# Designing a minibinder for a DUF177 protein

The target is a DUF177 domain-containing protein from Bacteroidota.

Target sequence: MNKKENSYIIPITGLSVGYREYQYVIDDSFFEMFDYSEVRKGLVSVNLGILKQESSFILSLEINGKVVLACDRCGDNYEQDIQNTAEVFLKYGDIFEENNDDVIVITKDECEFDVSSLIYEYIILALPIHRVHQDKNDCNPEVIKYLEENEVKETTEIDPRWKCLENYNKEKDN

Starting binder sequence: QEEEIEEVIKKALRKIANKKKSLHYIIRLAAYLAFIELIGSNPKLSKEEIQKKFKKIMLKVLRMFMKLQ

The two are predicted to dock like this:
């Protein structure tokens, strides 16, 4: 039987109607709970607000901190600042559903809600799509030299609204 | 509507399932492929709307992958 981290389990049936806050400090040990995660290191502050209403809950997440990512440009690790806010609604229903990203349906017999997966998901969503050193000069200079010599340009004539997706288009061989 | 989105995502994941790439790369690529198929270059969408829709697709891809673990 796997051991759960109790600090992320909220006794939702025991909450009174109204507002409560929970504070989490997310470190390397948090990411170890997710074996498949490539984010292995970080220090992230999470504030969780829960507004319990008569038959529903509004969960508010505020996420700020740093994680270590591999730079998509040069491959070396760097510290990435992250920030995210989110609202998620919990409501009661007959069967569990999380098909809608804004709403989770829980059953009446669920007396606890584990927020660790939700926190992880919104940390991952806070990562930039274009994951590179903030300053190109911090990148591995051998890789930058290779890219410049092979006419790999950072500027393209694409819709500016899609610029954050550019690196996915350049992946040829995989 | 949700069923169409899920089917597009499954198609994208099958295309890249054999790639020797990191989980984050697979998730991002699958979300991008699904986004392109579902949304394309719709000229009526603003930059904010495009980013919001892409994040929703990415969350769905992430949750679908986590269920397989």

Every structure and binding effect here is a computational prediction, with no experimental measurement behind it.

## 1. F54W

Binder F54 lies in helix 3 of the starting design, whose placement on the target is uncertain. How would binding shift with F54W?

Result: It would probably not shift. The tryptophan rests against target W162 and L165, but the larger ring brings no clear advantage, and F54 stays.

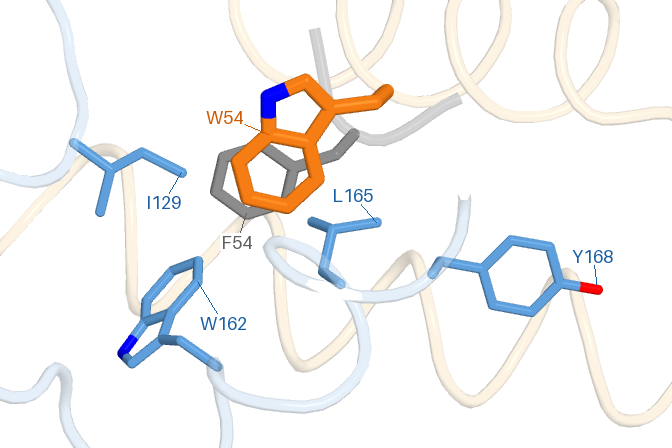
F54W near target W162 and L165, with the old side chain gray, the new one orange and target residues blue. Dashes in these pictures mark polar contacts in a single prediction; only those that persist from model to model count as bonds in the text.

## 2. K55R

Binder K55, also in helix 3, has no reliably modelled contacts. What does K55R do to affinity?

Result: It raises predicted affinity, and this candidate becomes the running best. Arginine lies against target Y168 and forms a salt bridge with E171. Its flat, charged tip may suit an aromatic neighbor better than lysine's amine does.

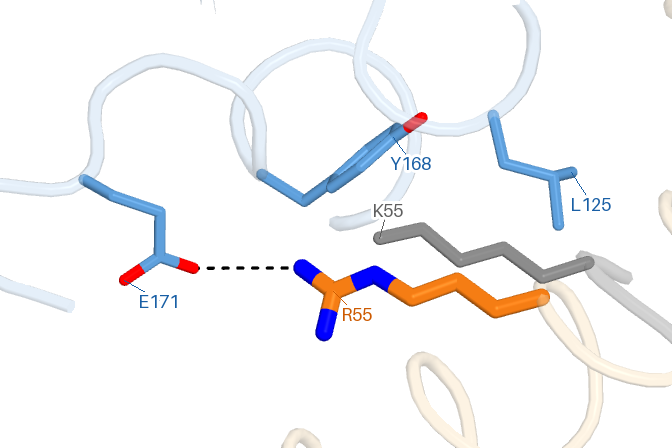
K55R with target L125, Y168 and E171.

## 3. Q51E

In helix 3, binder Q51 hydrogen-bonds to the backbone of target C164 and touches Y168. Does Q51E belong under stronger binder, weaker binder or no change?

Result: Weaker binder, by prediction, so Q51 stays. The pose becomes uncertain. Glutamate cannot donate a hydrogen bond as glutamine can, and its charge may be unwelcome on this acid-rich target.

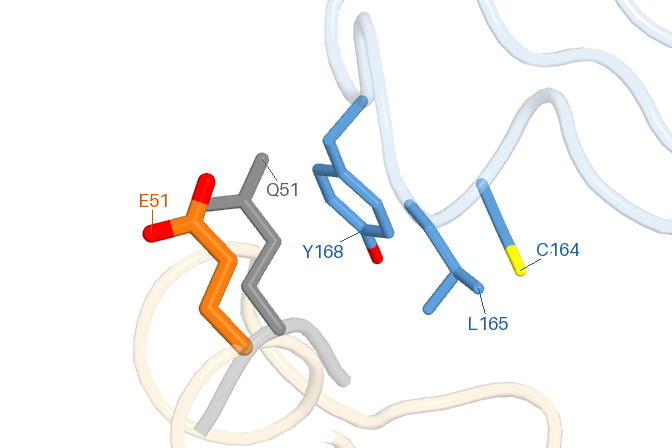
Q51E with target C164, L165 and Y168.

## 4. L23A and L59N

Binder L23 in helix 2 touches target Y36, while binder L59 in helix 3 meets target E121 and L125. How would binding respond to L23A with L59N?

Result: It would likely weaken greatly, and both leucines stay. No dependable pose remains. Both replacements remove nonpolar surface, a plausible cause, though their effects cannot be separated.

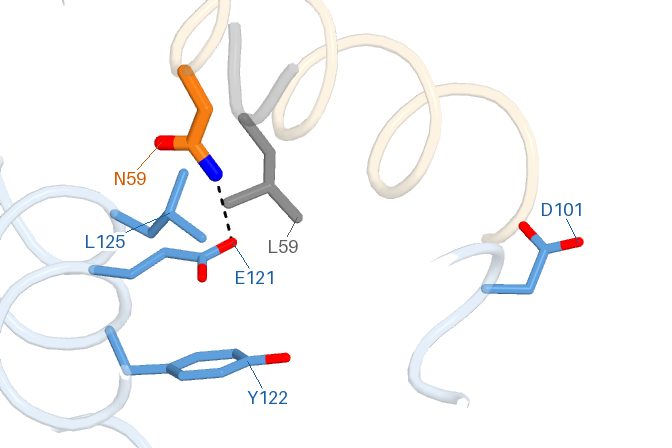
L59N with target D101, E121, Y122 and L125.

## 5. R55E and L62H

In helix 3, binder R55 touches target Y168 and pairs with E171, and binder L62 rests on target E121 and I124. What do R55E and L62H together do to affinity?

Result: They lower predicted affinity sharply and are dropped. The binder's placement becomes unclear. Glutamate may repel target E171, and histidine may be too polar beside I124; either or both could be responsible.

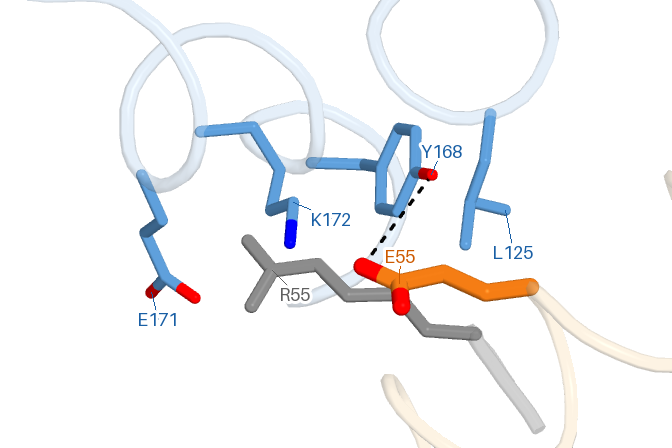
R55E with target Y168, E171 and K172.

## 6. L59F

Binder L59 sits against target E121 and L125. Is L59F a case of stronger binding, weaker binding or no change?

Result: Much weaker predicted binding, so L59 stays. The model no longer settles on a pose. Phenylalanine is also hydrophobic, which suggests that leucine's size and shape matter here.

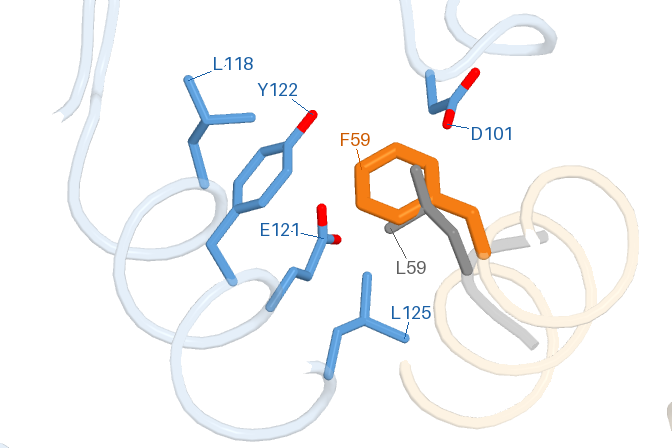
L59F with target D101, E121, Y122 and L125.

## 7. I27Q and L29F

Binder I27 and L29, both in helix 2, make no consistent contact with the target. How would binding shift with I27Q and L29F?

Result: It would probably strengthen greatly, making this the running best. The pose moves. Binder Q27 hydrogen-bonds to target R131 and the L127 backbone and touches I129, while binder F29 still has no regular partner. Binder K21 and L23 gain contact with target E38 and S37, respectively, and binder S22 now bonds to E38 through its backbone instead of its side chain. Glutamine's amide plausibly suits the target loop's polar groups, but neither replacement is tested alone.

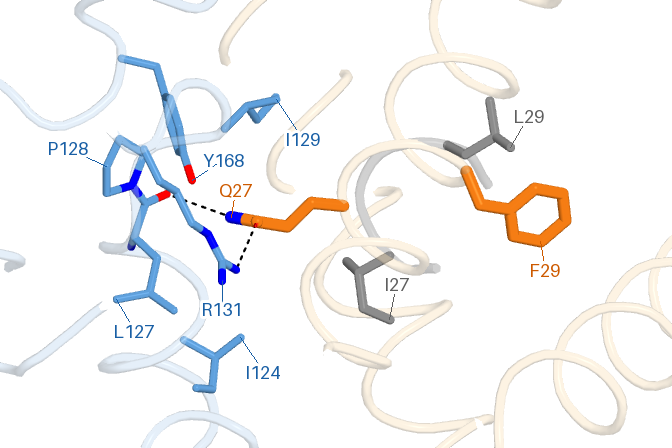
I27Q and L29F with target L127, P128, I129 and R131.

## 8. Y25Q

Binder Y25 in helix 2 has no lasting target contact. What does Y25Q do to affinity?

Result: It lowers predicted affinity substantially, and Y25 stays. Glutamine finds no partner either, while binder K21 and L23 lose touch with target E38 and S37. The effect appears indirect: tyrosine may support the start of helix 2.

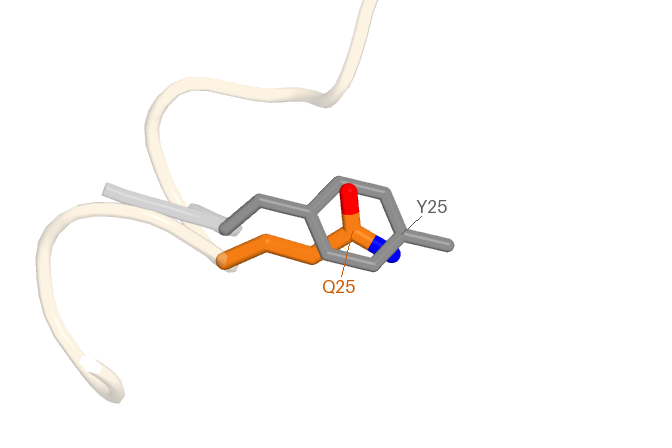
Y25Q, with no target residue near enough to draw.

## 9. F35E

Binder F35 in helix 2 leans against target R161. Sort F35E: stronger binder, weaker binder or no change?

Result: A much weaker binder in the prediction, so F35 stays. The pose becomes unreliable. Although glutamate could in principle pair with arginine, this site seems to prefer a broad nonpolar ring.

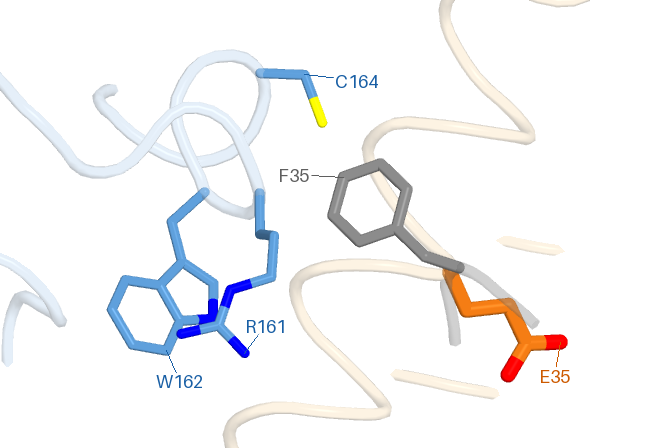
F35E, laid onto the earlier design's pose, with target R161, W162 and C164.

## 10. Y32R

Binder Y32 in helix 2 does not regularly reach the target. How would binding change with Y32R?

Result: It would likely weaken considerably, and Y32 stays. Arginine only grazes target W162. Binder F35 gains contact with target L165, but binder K21, S22 and L23 lose their hold on target S37 and E38. Tyrosine may help position helix 2.

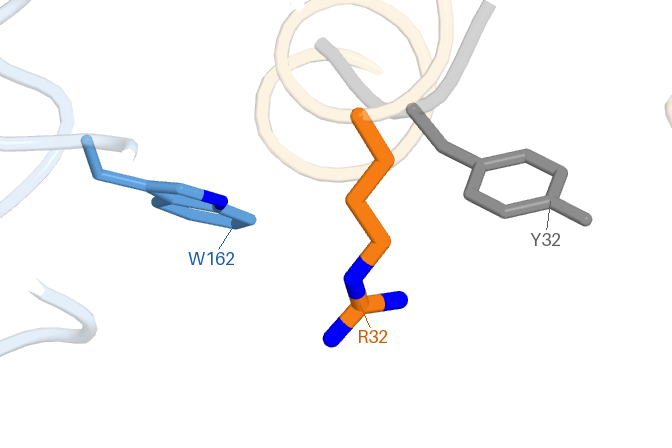
Y32R beside target W162.

## 11. Q51R

Binder Q51 bonds to the backbone of target C164 and touches Y168. What does Q51R do to affinity?

Result: Nothing meaningful; predicted affinity holds steady, and Q51 stays. Arginine keeps both interactions and adds a salt bridge to target D173, while binder R55 gains a bond to the target T85 backbone. The additions bring no evident benefit. Glutamine and arginine can both donate a hydrogen bond, which may explain why they outperform glutamate.

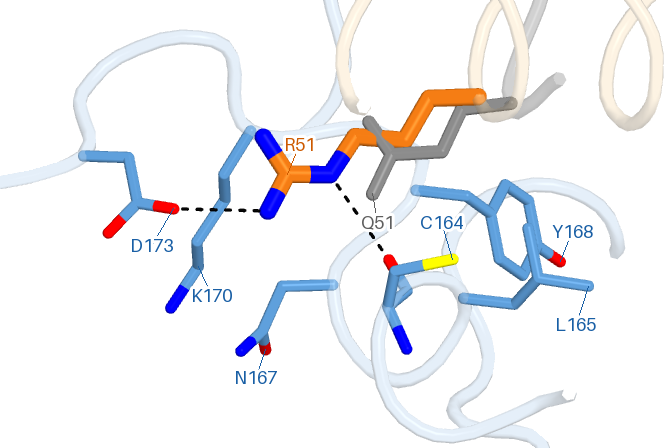
Q51R with target C164, Y168 and D173.

## 12. R63M

Binder R63 in helix 3 lies against target E98 and E121, forming salt bridges with both and a hydrogen bond to the E98 backbone. Which bin fits R63M: stronger, weaker or unchanged?

Result: Far weaker by prediction, so R63 stays. The binder no longer has a well-defined placement. Methionine is long but uncharged, and presumably cannot satisfy these acidic partners.

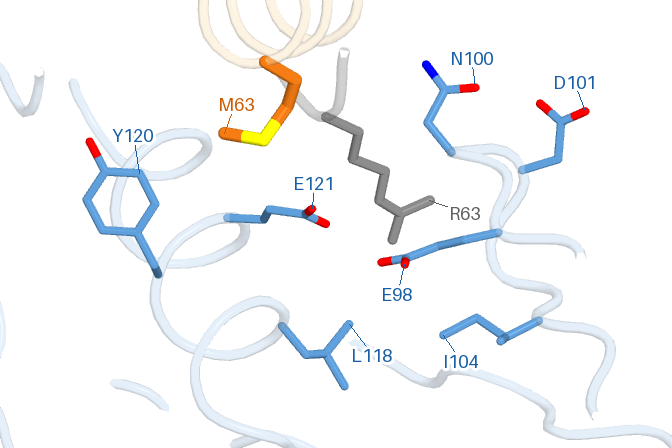
R63M with target E98, D101 and E121.

## 13. M58Y

Binder M58 in helix 3 touches target L125. How would binding shift with M58Y?

Result: It would probably stay about the same, and M58 remains. Tyrosine contacts target I124, L125 and Y168 and hydrogen-bonds to the I124 backbone. Binder K21 and K56, however, lose contact with target E38 and D101, so gains and losses may cancel.

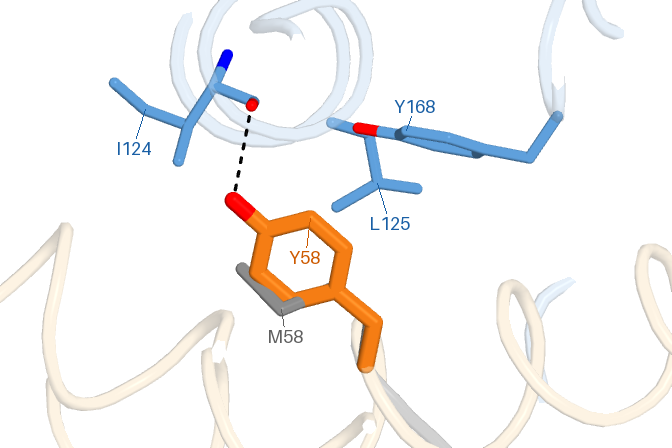
M58Y with target I124, L125 and Y168.

## 14. K21A

Binder K21, in the loop before helix 2, rests against target E38. What does K21A do to affinity?

Result: It lowers predicted affinity, and K21 stays. Alanine makes no consistent contact, and binder S22 and L23 lose their links to target E38 and S37. Lysine's reach and charge may help hold this segment near the acidic loop.

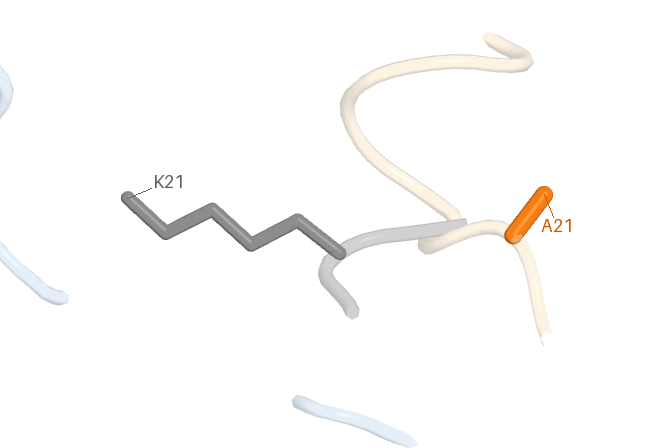
K21A, with the old binder laid onto the new pose and no target residue close enough to draw.

## 15. H24Y

Binder H24 in helix 2 bonds through its backbone to target E38, hydrogen-bonds to the target I129 backbone and touches R131. Sort H24Y: stronger binder, weaker binder or no change?

Result: Stronger binder, by prediction, and the new running best. Tyrosine keeps the E38 and R131 interactions, while binder R28 takes over bonding to the I129 backbone. The larger ring may sit better against R131.

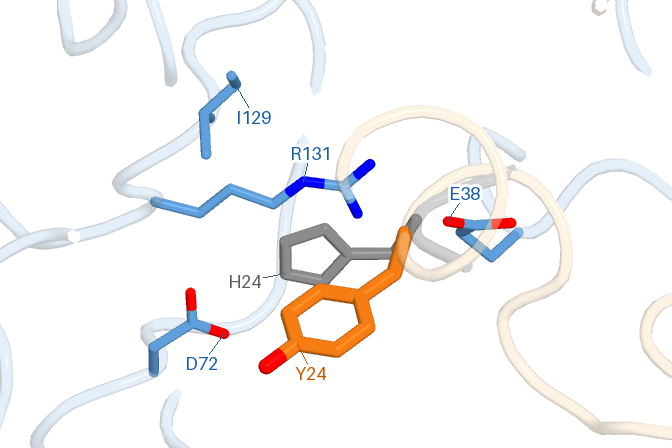
H24Y with target E38, D72, I129 and R131.

## 16. S22T

Binder S22, at the start of helix 2, bonds through its backbone to target E38. How would binding respond to S22T?

Result: It would likely weaken, so S22 stays. Threonine keeps that bond and adds one to the target Y36 backbone, so the contacts do not explain the decline.

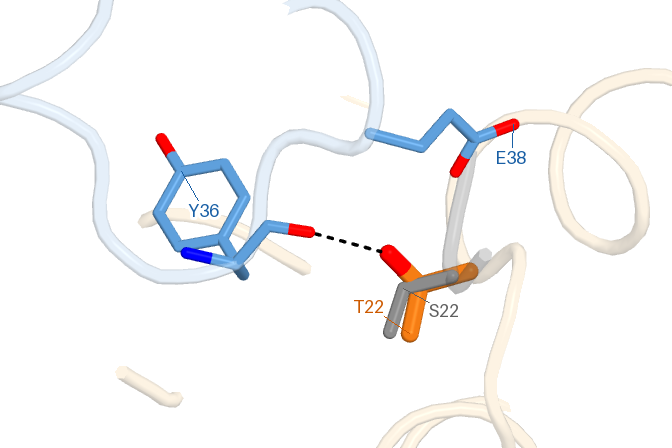
S22T with target Y36 and E38.

## 17. F65H

Binder F65 in helix 3 lies against target Y36. What does F65H do to affinity?

Result: It lowers predicted affinity, and F65 stays. Histidine only brushes Y36, and binder L23 and Y24 lose contact with target S37 and R131. The smaller, more polar ring probably covers Y36 less well.

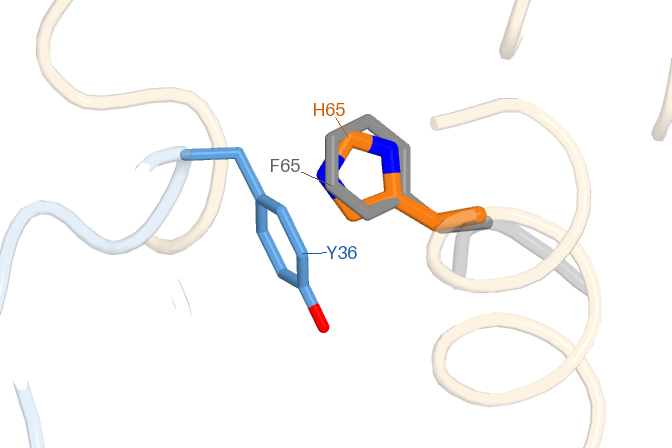
F65H beside target Y36.

## What the target wants from a binder

The best design overall is candidate 15, carrying H24Y, I27Q, L29F and K55R. It has a confidently modelled interface and is predicted to bind far better than the start.

Final binder sequence: QEEEIEEVIKKALRKIANKKKSLYYIQRFAAYLAFIELIGSNPKLSKEEIQKKFRKIMLKVLRMFMKLQ

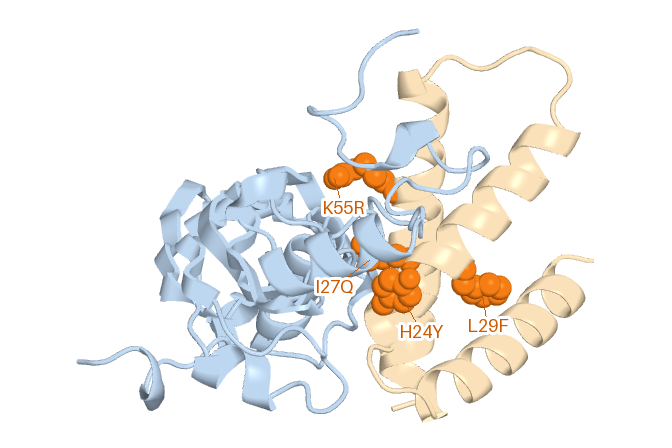
The final complex, with the target pale blue, the binder pale orange and side chains that differ from the start as orange spheres.

Along binder helix 3, the predictions favor nonpolar side chains at F54, M58, L59 and L62, facing target E121, I124, L125, I129 and L165, and a nonpolar ring at F65 against target Y36. They also favor arginine at binder 63 for target E98 and E121, and a hydrogen-bond donor at binder 51. Arginine is preferred at binder 55, where it finally touches target Y168 and bonds to N84.

Around binder helix 2, they favor K21, which ends up paired with target D72, and S22, L23 and Y24, whose backbones hold target E38. Binder Y24 and F35 set aromatic rings against target arginines, while binder Q27, introduced together with F29, bonds to the target loop from L127 to R131.

The predictions argue against glutamate at binder 35 or 51, phenylalanine at 59, threonine at 22, and removing the charge at 21 or 63. They also favor keeping binder Y25 and Y32 despite their lack of direct contact. Extra contacts alone, as with Q51R and S22T, do not ensure better predicted binding.